Nanobody variants against a DUF1902 domain protein

A lone arginine stands out in the site considered here, the only positive charge on a surface of helices and strands that is rich in hydrophobic side chains. The target was a DUF1902 domain-containing protein from the Parcubacteria group, and the binder was a nanobody.

Target sequence: MNTPQKGKVRWIVFKDTDTWYASCLEFNIVESGDDARIALINMFDAMTGYIESVAKVKGSRYQALNQKPADEYEKLWVIANSDKKIKSPYTIDTFGYSSISK

Starting nanobody sequence: EVQLVESGGGVVQPGGSLRLSCAASGFTFSSYFMSWVRQAPGKGPEWVSSITPYGLFKLYADSVKGRFTISRDNSKNTLYLQMNSLRPEDTALYYCAKDVLMLRSPPDYSSQGTLVTVSS

Folding the sequences together gives this model.
């Protein structure tokens, strides 16, 4: 269970035609950039603001930090982590985990 | 001018611990991702860990996950790497890097580094 002070989220960087994207799955955040690095930076900036906003809500249950990922990005995660050959309309560049730490 | 000065390296036995520090100056430290990168003898650079500008998000290479902890103190312009359960494979020159995320090329602002040797 993610909170503003502790947790772990999944992220994935992928390319669609000429645009790079980075998605944080549990927040349903997607950012773009001119390359993979910029997309990742933009994603982490958005995630920071998102957590700050959630943290300001008194009585929050933090559901916004523990969302069901959109099906499209969950499928990409499965493809990236699969030993099976699964067709993808995107080029998956990299993926991983990020810890939330106060 | 950007300056990064590492310290805290040394010789330890397998299973031991070390804490690396990186003192930063010449830029607004709190505005940038910071990373640890290591280079073992005869090998290319390997990204170890990154931390976001305010320290809220931390990333780790699979090889160090659960053993290493990155942190930063923005009031002291200092980056840290706590290294526990050290293995001979962790032997390398460790250096910090400004604004490098998941090493795509050698960083332009790399420091001299601090040497970590894990040997029985």
């Amino acid at each position: 269970m993610n909170t503003p002070q502790k947790g772990k989220v999944r992220w994935i960087v992928f390319k669609d035609t000429d645009t790079w994207y980075a998605s944080c799955l549990e927040f349903n955040i997607v950012e773009s950039g001119d390359d993979a690095r910029i997309a990742l930076i933009n994603m982490f900036d958005a995630m920071t603001g998102y957590i700050e906003s959630v943290a300001k809500v008194k009585g929050s249950r933090y559901q916004a930090l523990n969302q069901k990922p959109a099906d499209e990005y969950e499928k990409l995660w499965v493809i990236a982590n699969s030993d099976k050959k699964i067709k993808s309309p995107y080029t998956i560049d990299t993926f991983g985990y990020s810890s939330i730490s106060k | 001018e950007v300056q990064l000065v590492e310290s805290g390296g040394g010789v330890v036995q397998p299973g031991g611990s070390l804490r690396l520090s990186c003192a930063a100056s010449g830029f607004t430290f709190s505005s940038y991702f910071m990373s640890w990168v290591r280079q073992a003898p005869g090998k290319g650079p390997e990204w170890v860990s990154s931390i976001t500008p305010y320290g809220l998000f931390k990333l780790y290479a699979d090889s160090v996950k659960g053993r290493f902890t990155i942190s930063r103190d923005n009031s002291k312009n200092t980056l840290y790497l706590q290294m526990n359960s050290l293995r001979p494979e962790d032997t390398a020159l460790y250096y910090c890097a400004k604004d490098v995320l998941m090493l795509r090329s050698p960083p332009d602002y790399s420091s001299q580094g601090t040497l970590v040797t894990v040997s029985s």

Numbering runs sequentially along each chain and follows no antibody scheme, which makes the target's arginine R37. Every structure and outcome below was computed, and none was confirmed by experiment. Each design was made from the best design so far and compared with it.

The variant with F to T at position 57, in CDR2, and R to N at position 104, in CDR3, was predicted to bind the target worse than the starting nanobody. Neither molecule could be placed reliably on the target, so contacts offered no explanation, and the loss of the ring could not be separated from the loss of the charge.

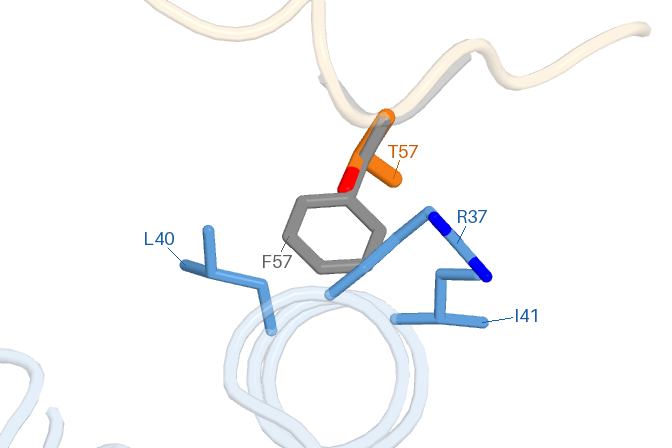
F to T at position 57, with the old binder laid onto the new pose, the old side chain gray, the new one orange, and target R37, L40 and I41 blue. Throughout, dashed lines are the polar contacts of just the one model drawn; some don't hold up in repeat predictions, and the text doesn't count them.

Taken on its own, F to V at position 57 appeared to disfavor predicted binding. The pose was again uncertain. Since valine is also hydrophobic, the size or flat shape of the ring probably mattered, and F57 stayed.

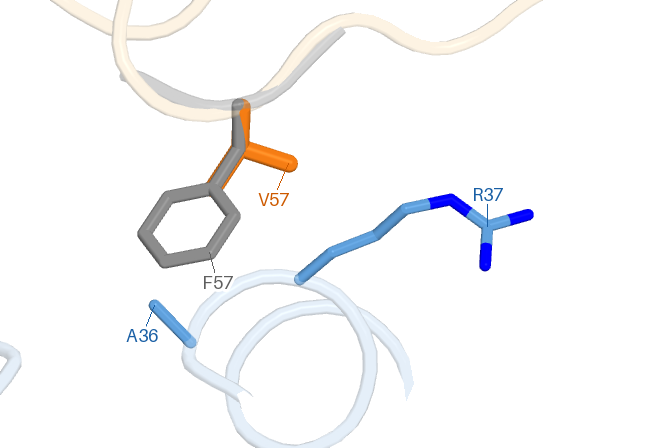
F to V at position 57, with the old binder laid onto the new pose, near target A36 and R37.

With L to I at position 56, in CDR2, the complex was expected to form far more readily, and this became the best design so far. The nanobody now had a well-defined pose, with a main-chain hydrogen bond between its I56 and target S101. Isoleucine branches close to the backbone and favors extended conformations, which may have helped this stretch lie along the target's strand.

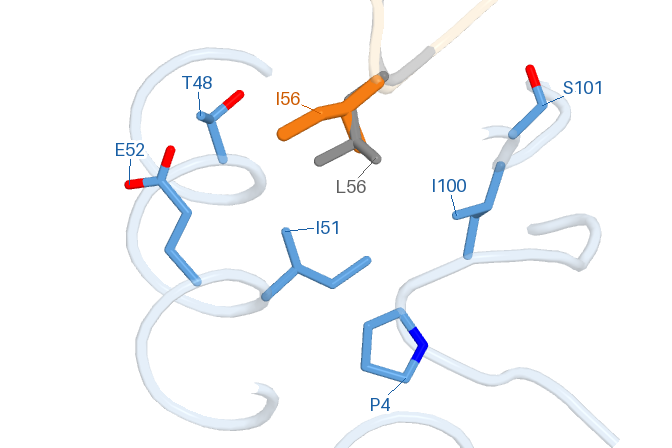
L to I at position 56, with target I51, I100 and S101.

The variant with D to W at position 99, at the start of CDR3, was predicted to bind far worse. D99 had formed a salt bridge with target R37, and with tryptophan the pose became unreliable. A bulky, neutral indole was presumably a poor substitute for a small carboxylate facing a positive charge.

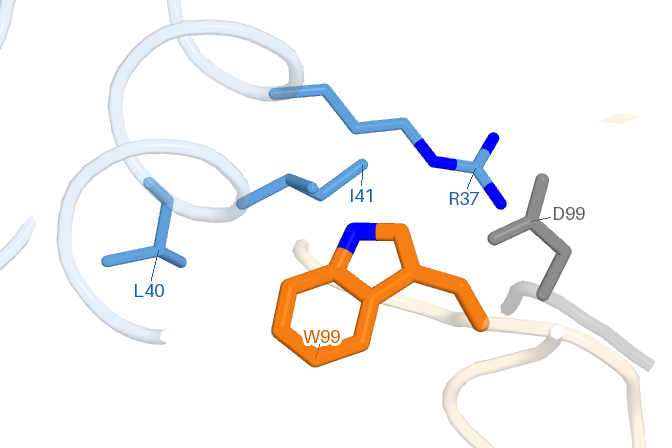
D to W at position 99, with target R37, L40 and I41.

By itself, L to T at position 103, in CDR3, appeared to strongly disfavor modelled binding. L103 had made no consistent contact with the target, yet the threonine variant had no dependable placement. The contacts did not explain this, though the leucine may have supported the shape of its own loop.

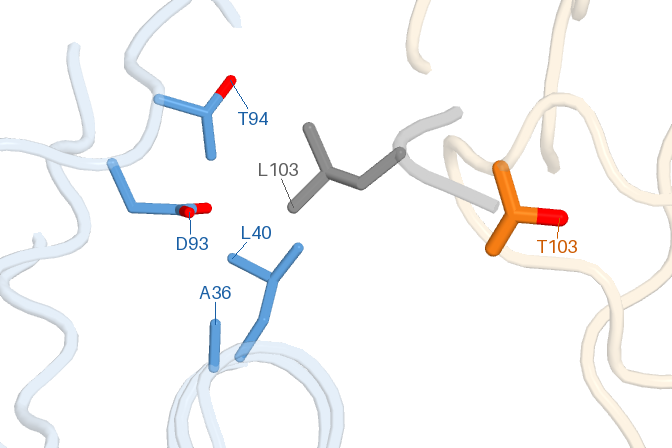
L to T at position 103, with target A36, L40, D93 and T94.

After Y to S at position 54, in CDR2, the complex was predicted to form far more readily, and S54 was carried forward with I56. Tyrosine and serine both only grazed target T48, so no new contact accounted for the gain. One reading is that a large ring was awkward to accommodate beside this helix.

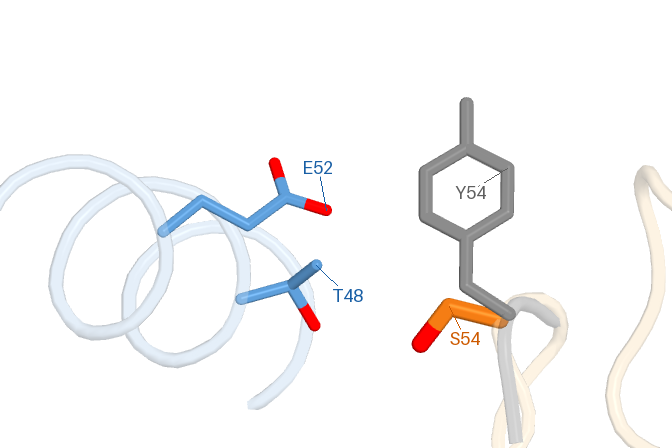
Y to S at position 54, with target T48 and E52.

The variant with S to F at position 54 was computed to bind far worse. The phenylalanine merely brushed target T48 and E52, and new packing of binder K58 against target S101 did not compensate. Both aromatic residues had now fared much worse than serine, which suggested that the trouble lay in the ring, with or without a hydroxyl.

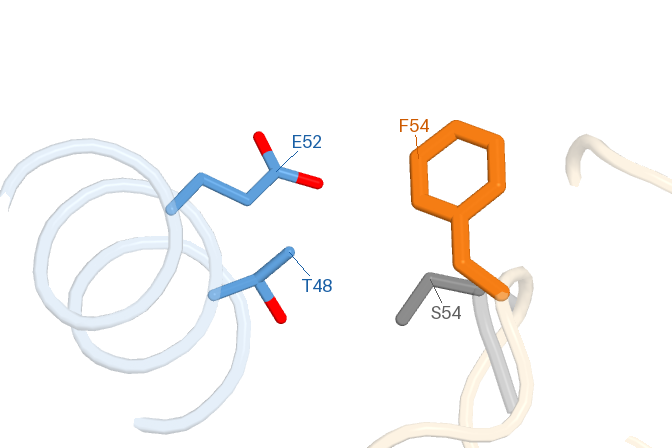
S to F at position 54, with target T48 and E52.

Taken together, F to L at position 33, in CDR1, and M to G at position 102, in CDR3, appeared to weaken predicted binding greatly. F33 had rested against target I41 and F44, and M102 against target W11. The double mutant had no reliable pose, plausibly because hydrophobic packing had been cut back in two places, but the share of each was unknown.

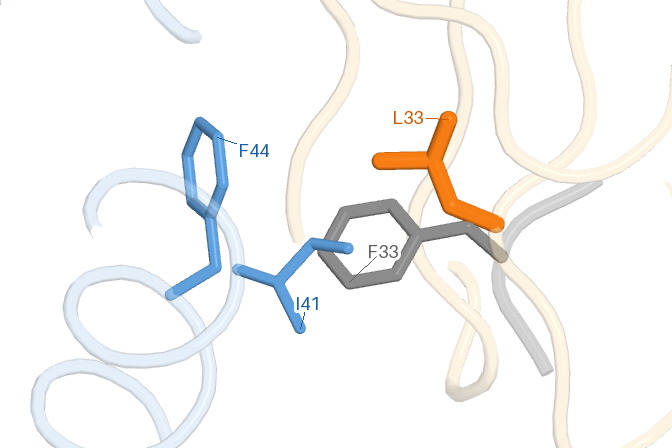
F to L at position 33, with target I41 and F44.

With only F to V at position 33, the complex was expected to form far less readily. The pose became uncertain even with M102 in place. Valine was probably too short to cover target I41 and F44 as the ring had, so hydrophobicity alone seemed insufficient here.

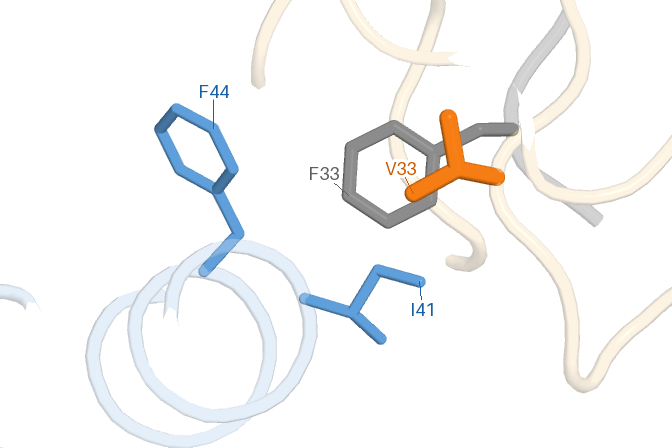
F to V at position 33, with target I41 and F44.

The variant with S to M at position 105, in CDR3, was predicted to bind about as well, and it was not kept. Serine had scarcely reached target R37, whereas methionine lay against it, as binder R104 now did too. Extra packing around the arginine brought no evident benefit.

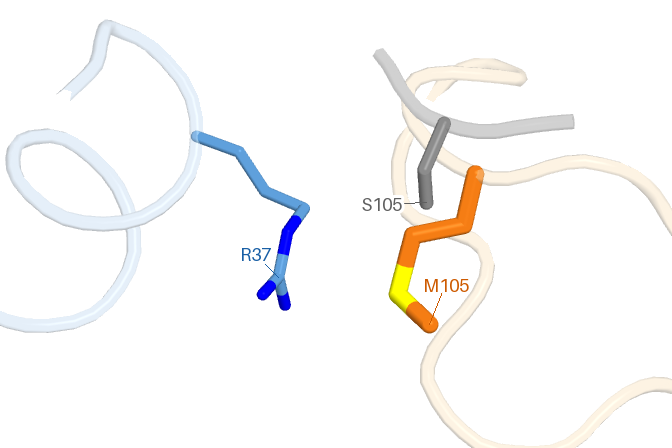
S to M at position 105, with target R37.

On its own, I to L at position 56 appeared to disfavor computed binding. With S54 now present, the leucine version had a defined pose, kept the main-chain bond to target S101 and the packing against I51, and even reached I100. However, a hydrogen bond from the backbone of binder K58 to target S99 was lost. Isoleucine may have held the neighboring backbone in better alignment, and it was retained.

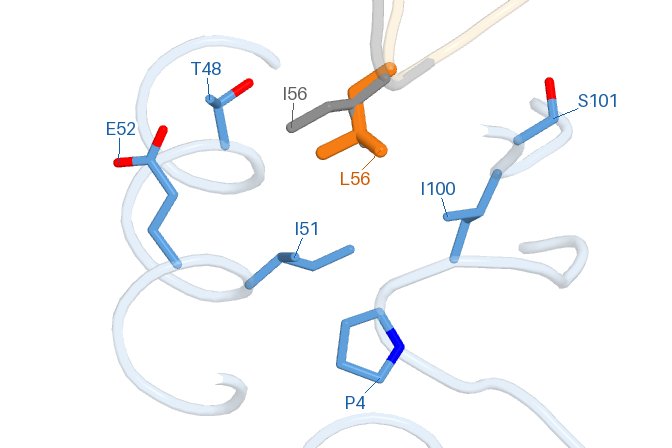
I to L at position 56, with target I51, I100 and S101.

When the binder underwent I to N at position 56 and M to G at position 102, the complex was predicted to form far less readily. I56 had packed against target I51 and M102 against target W11, and without them no trustworthy pose remained. A polar amide and a glycine would be poor replacements for those hydrophobic contacts, although neither mutation was tested alone.

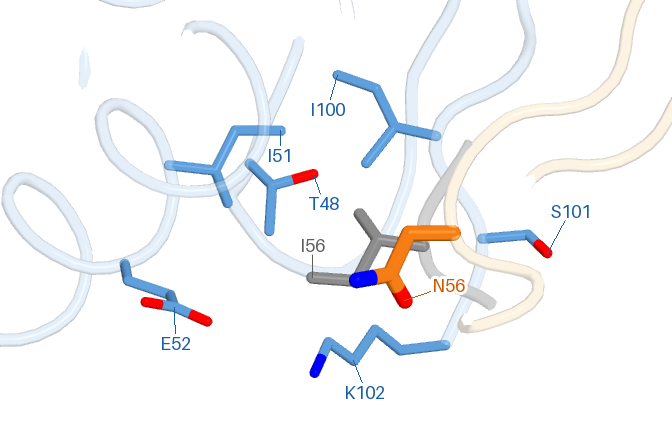
I to N at position 56, with target I51, I100 and S101.

The variant with D to E at position 99 was modelled as binding worse. Glutamate preserved the salt bridge with target R37, but the hydrogen bond from the residue's own backbone to that arginine disappeared. The extra methylene probably spoiled a geometry that let aspartate make both interactions at once.

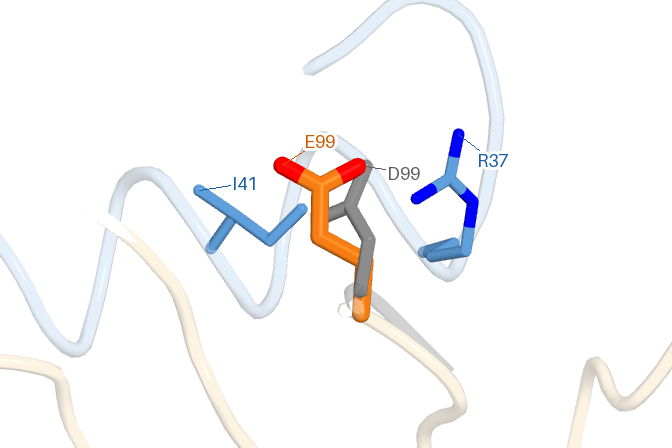
D to E at position 99, with target R37 and I41.

Taken alone, D to S at position 99 appeared to strongly disfavor predicted binding. Serine made no lasting target contact, and the salt bridge between binder R104 and target D93 went too, although binder L103 now leaned on target R37. This suggested that D99 both paired with the arginine and helped position the rest of CDR3.

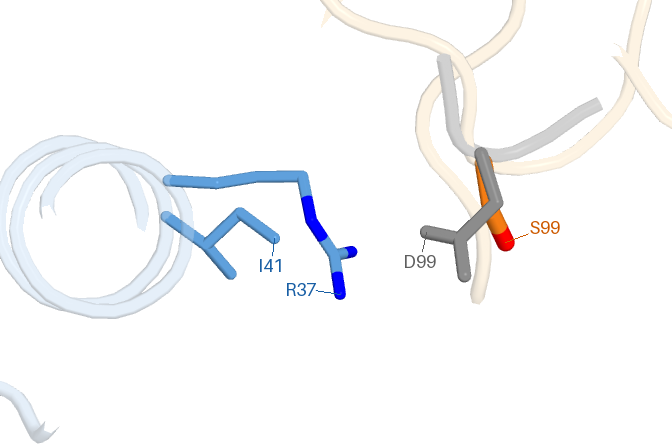
D to S at position 99, with target R37 and I41.

With K to Q at position 58, at the end of CDR2, and S to G at position 105, the complex was expected to form more readily, and both mutations entered the best design so far. Like the lysine, Q58 used its backbone to hydrogen-bond with target S98 and pair with the main chain of S99. It traded a further hydrogen bond to S99 for packing, and its bond to target S101 now went to that residue's backbone. G105, like the serine, hardly touched target R37, while binder R104 gained packing there. A better fit along the strand or a more accommodating CDR3 could have helped, and the two were not separated.

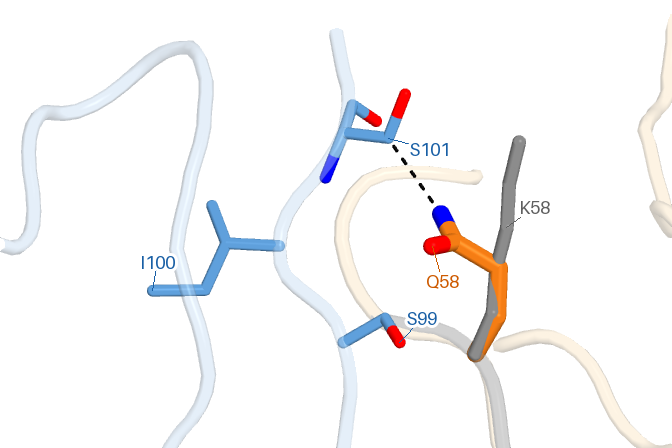
K to Q at position 58, with target S99, I100 and S101.

The variant with Q to T at position 58 and D to E at position 99 was predicted to bind far worse. Threonine kept the backbone bonds to target S98 and S99 but lost the packing against S99 and the bond to S101, probably for lack of reach. E99 this time made only glancing contact with target R37, with no salt bridge. Glutamate had already been unfavorable alone, so the loss could not be assigned simply to threonine.

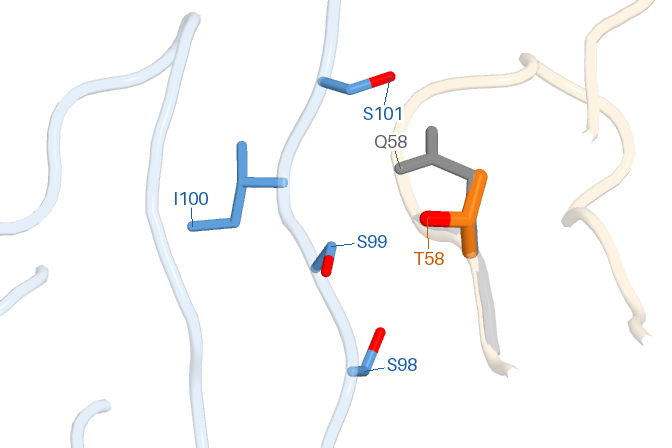
Q to T at position 58, with target S98, S99, I100 and S101.

By itself, I to E at position 56 appeared to weaken modelled binding sharply. Isoleucine had sat against target I51 and bonded through its backbone to S101, whereas the glutamate variant could not be placed with confidence. Bringing a carboxylate into hydrophobic surroundings was likely costly.

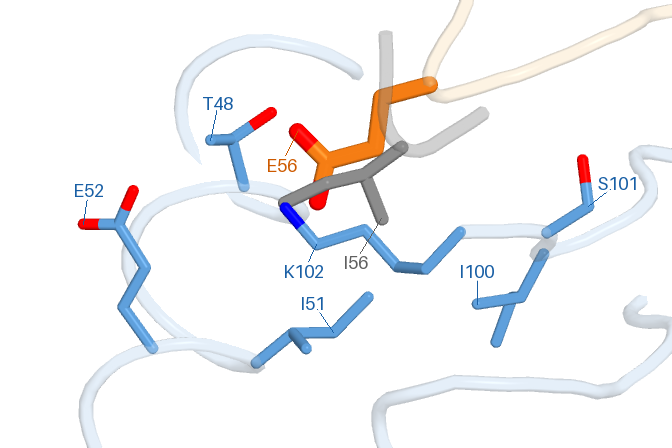
I to E at position 56, with target I51, E52, I100 and S101.

After G to W at position 105, the complex was computed to form about as readily, and glycine stayed. Tryptophan lay against target R37, which glycine had only skimmed. As with methionine, there seemed to be room for a large side chain but little reward for it.

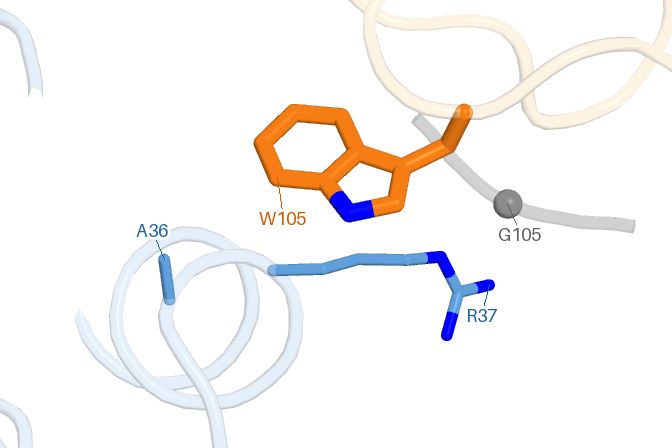
G to W at position 105, with target A36 and R37.

The variant with R to Y at position 104 was predicted to bind about as well, so arginine was retained. R104 had formed a salt bridge with target D93, and had both packed against target R37 and hydrogen-bonded to it through its backbone. Tyrosine gave up the polar interactions and lay across target A36, R37 and L40. The broader packing may have roughly repaid what was lost.

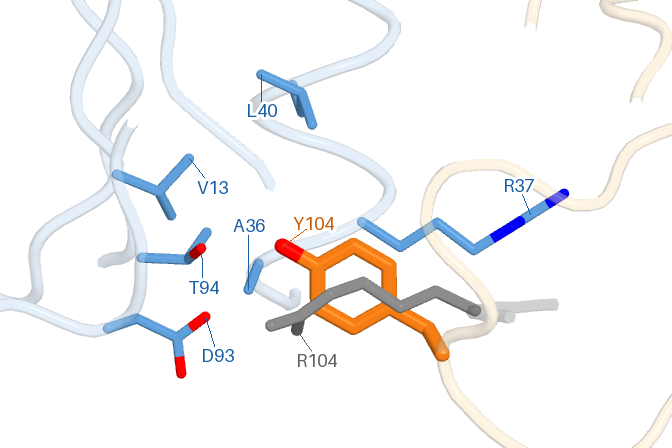
R to Y at position 104, with target A36, R37, L40 and D93.

The best design overall carried Y to S at position 54, L to I at position 56, K to Q at position 58 and S to G at position 105. It was predicted to bind far better than the starting nanobody, with a confidently modelled interface.

Final nanobody sequence: EVQLVESGGGVVQPGGSLRLSCAASGFTFSSYFMSWVRQAPGKGPEWVSSITPSGIFQLYADSVKGRFTISRDNSKNTLYLQMNSLRPEDTALYYCAKDVLMLRGPPDYSSQGTLVTVSS

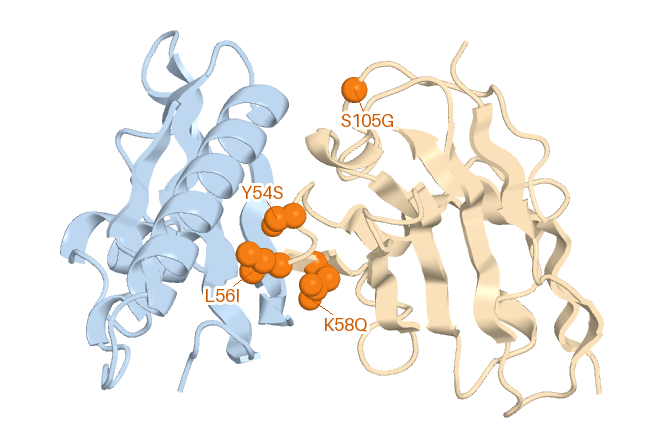
The whole final complex, with the target pale blue, the binder pale orange, and the side chains that differ from the start as orange spheres.

The predictions favored a binder that covered the target's hydrophobic face with large nonpolar side chains. Binder F57 lay against target F27, F44, M47, T48, I51 and I100, and binder F33 against target I41 and F44, and valine was an inadequate replacement at either position. Around them, binder T52 and L59 met target F44, binder L59 and M102 met target W11, and binder L101 met target L40, though none of these was varied alone. Along the target strand from S98 to S101, the models favored backbone hydrogen bonding, with a branched, hydrophobic isoleucine at binder position 56 and, in the best combination, glutamine at 58. Opposite target R37 they favored aspartate at binder position 99, where both charge and length seemed to count.

The choices predicted to hurt were an aromatic ring in place of the small serine at binder position 54, a negative charge at 56, any of the tested replacements for D99, and threonine for L103, despite that leucine's lack of steady contact. Positions 104 and 105 were more forgiving: the first accepted arginine or tyrosine and the second small or large side chains, but extra packing there brought no predicted gain in binding.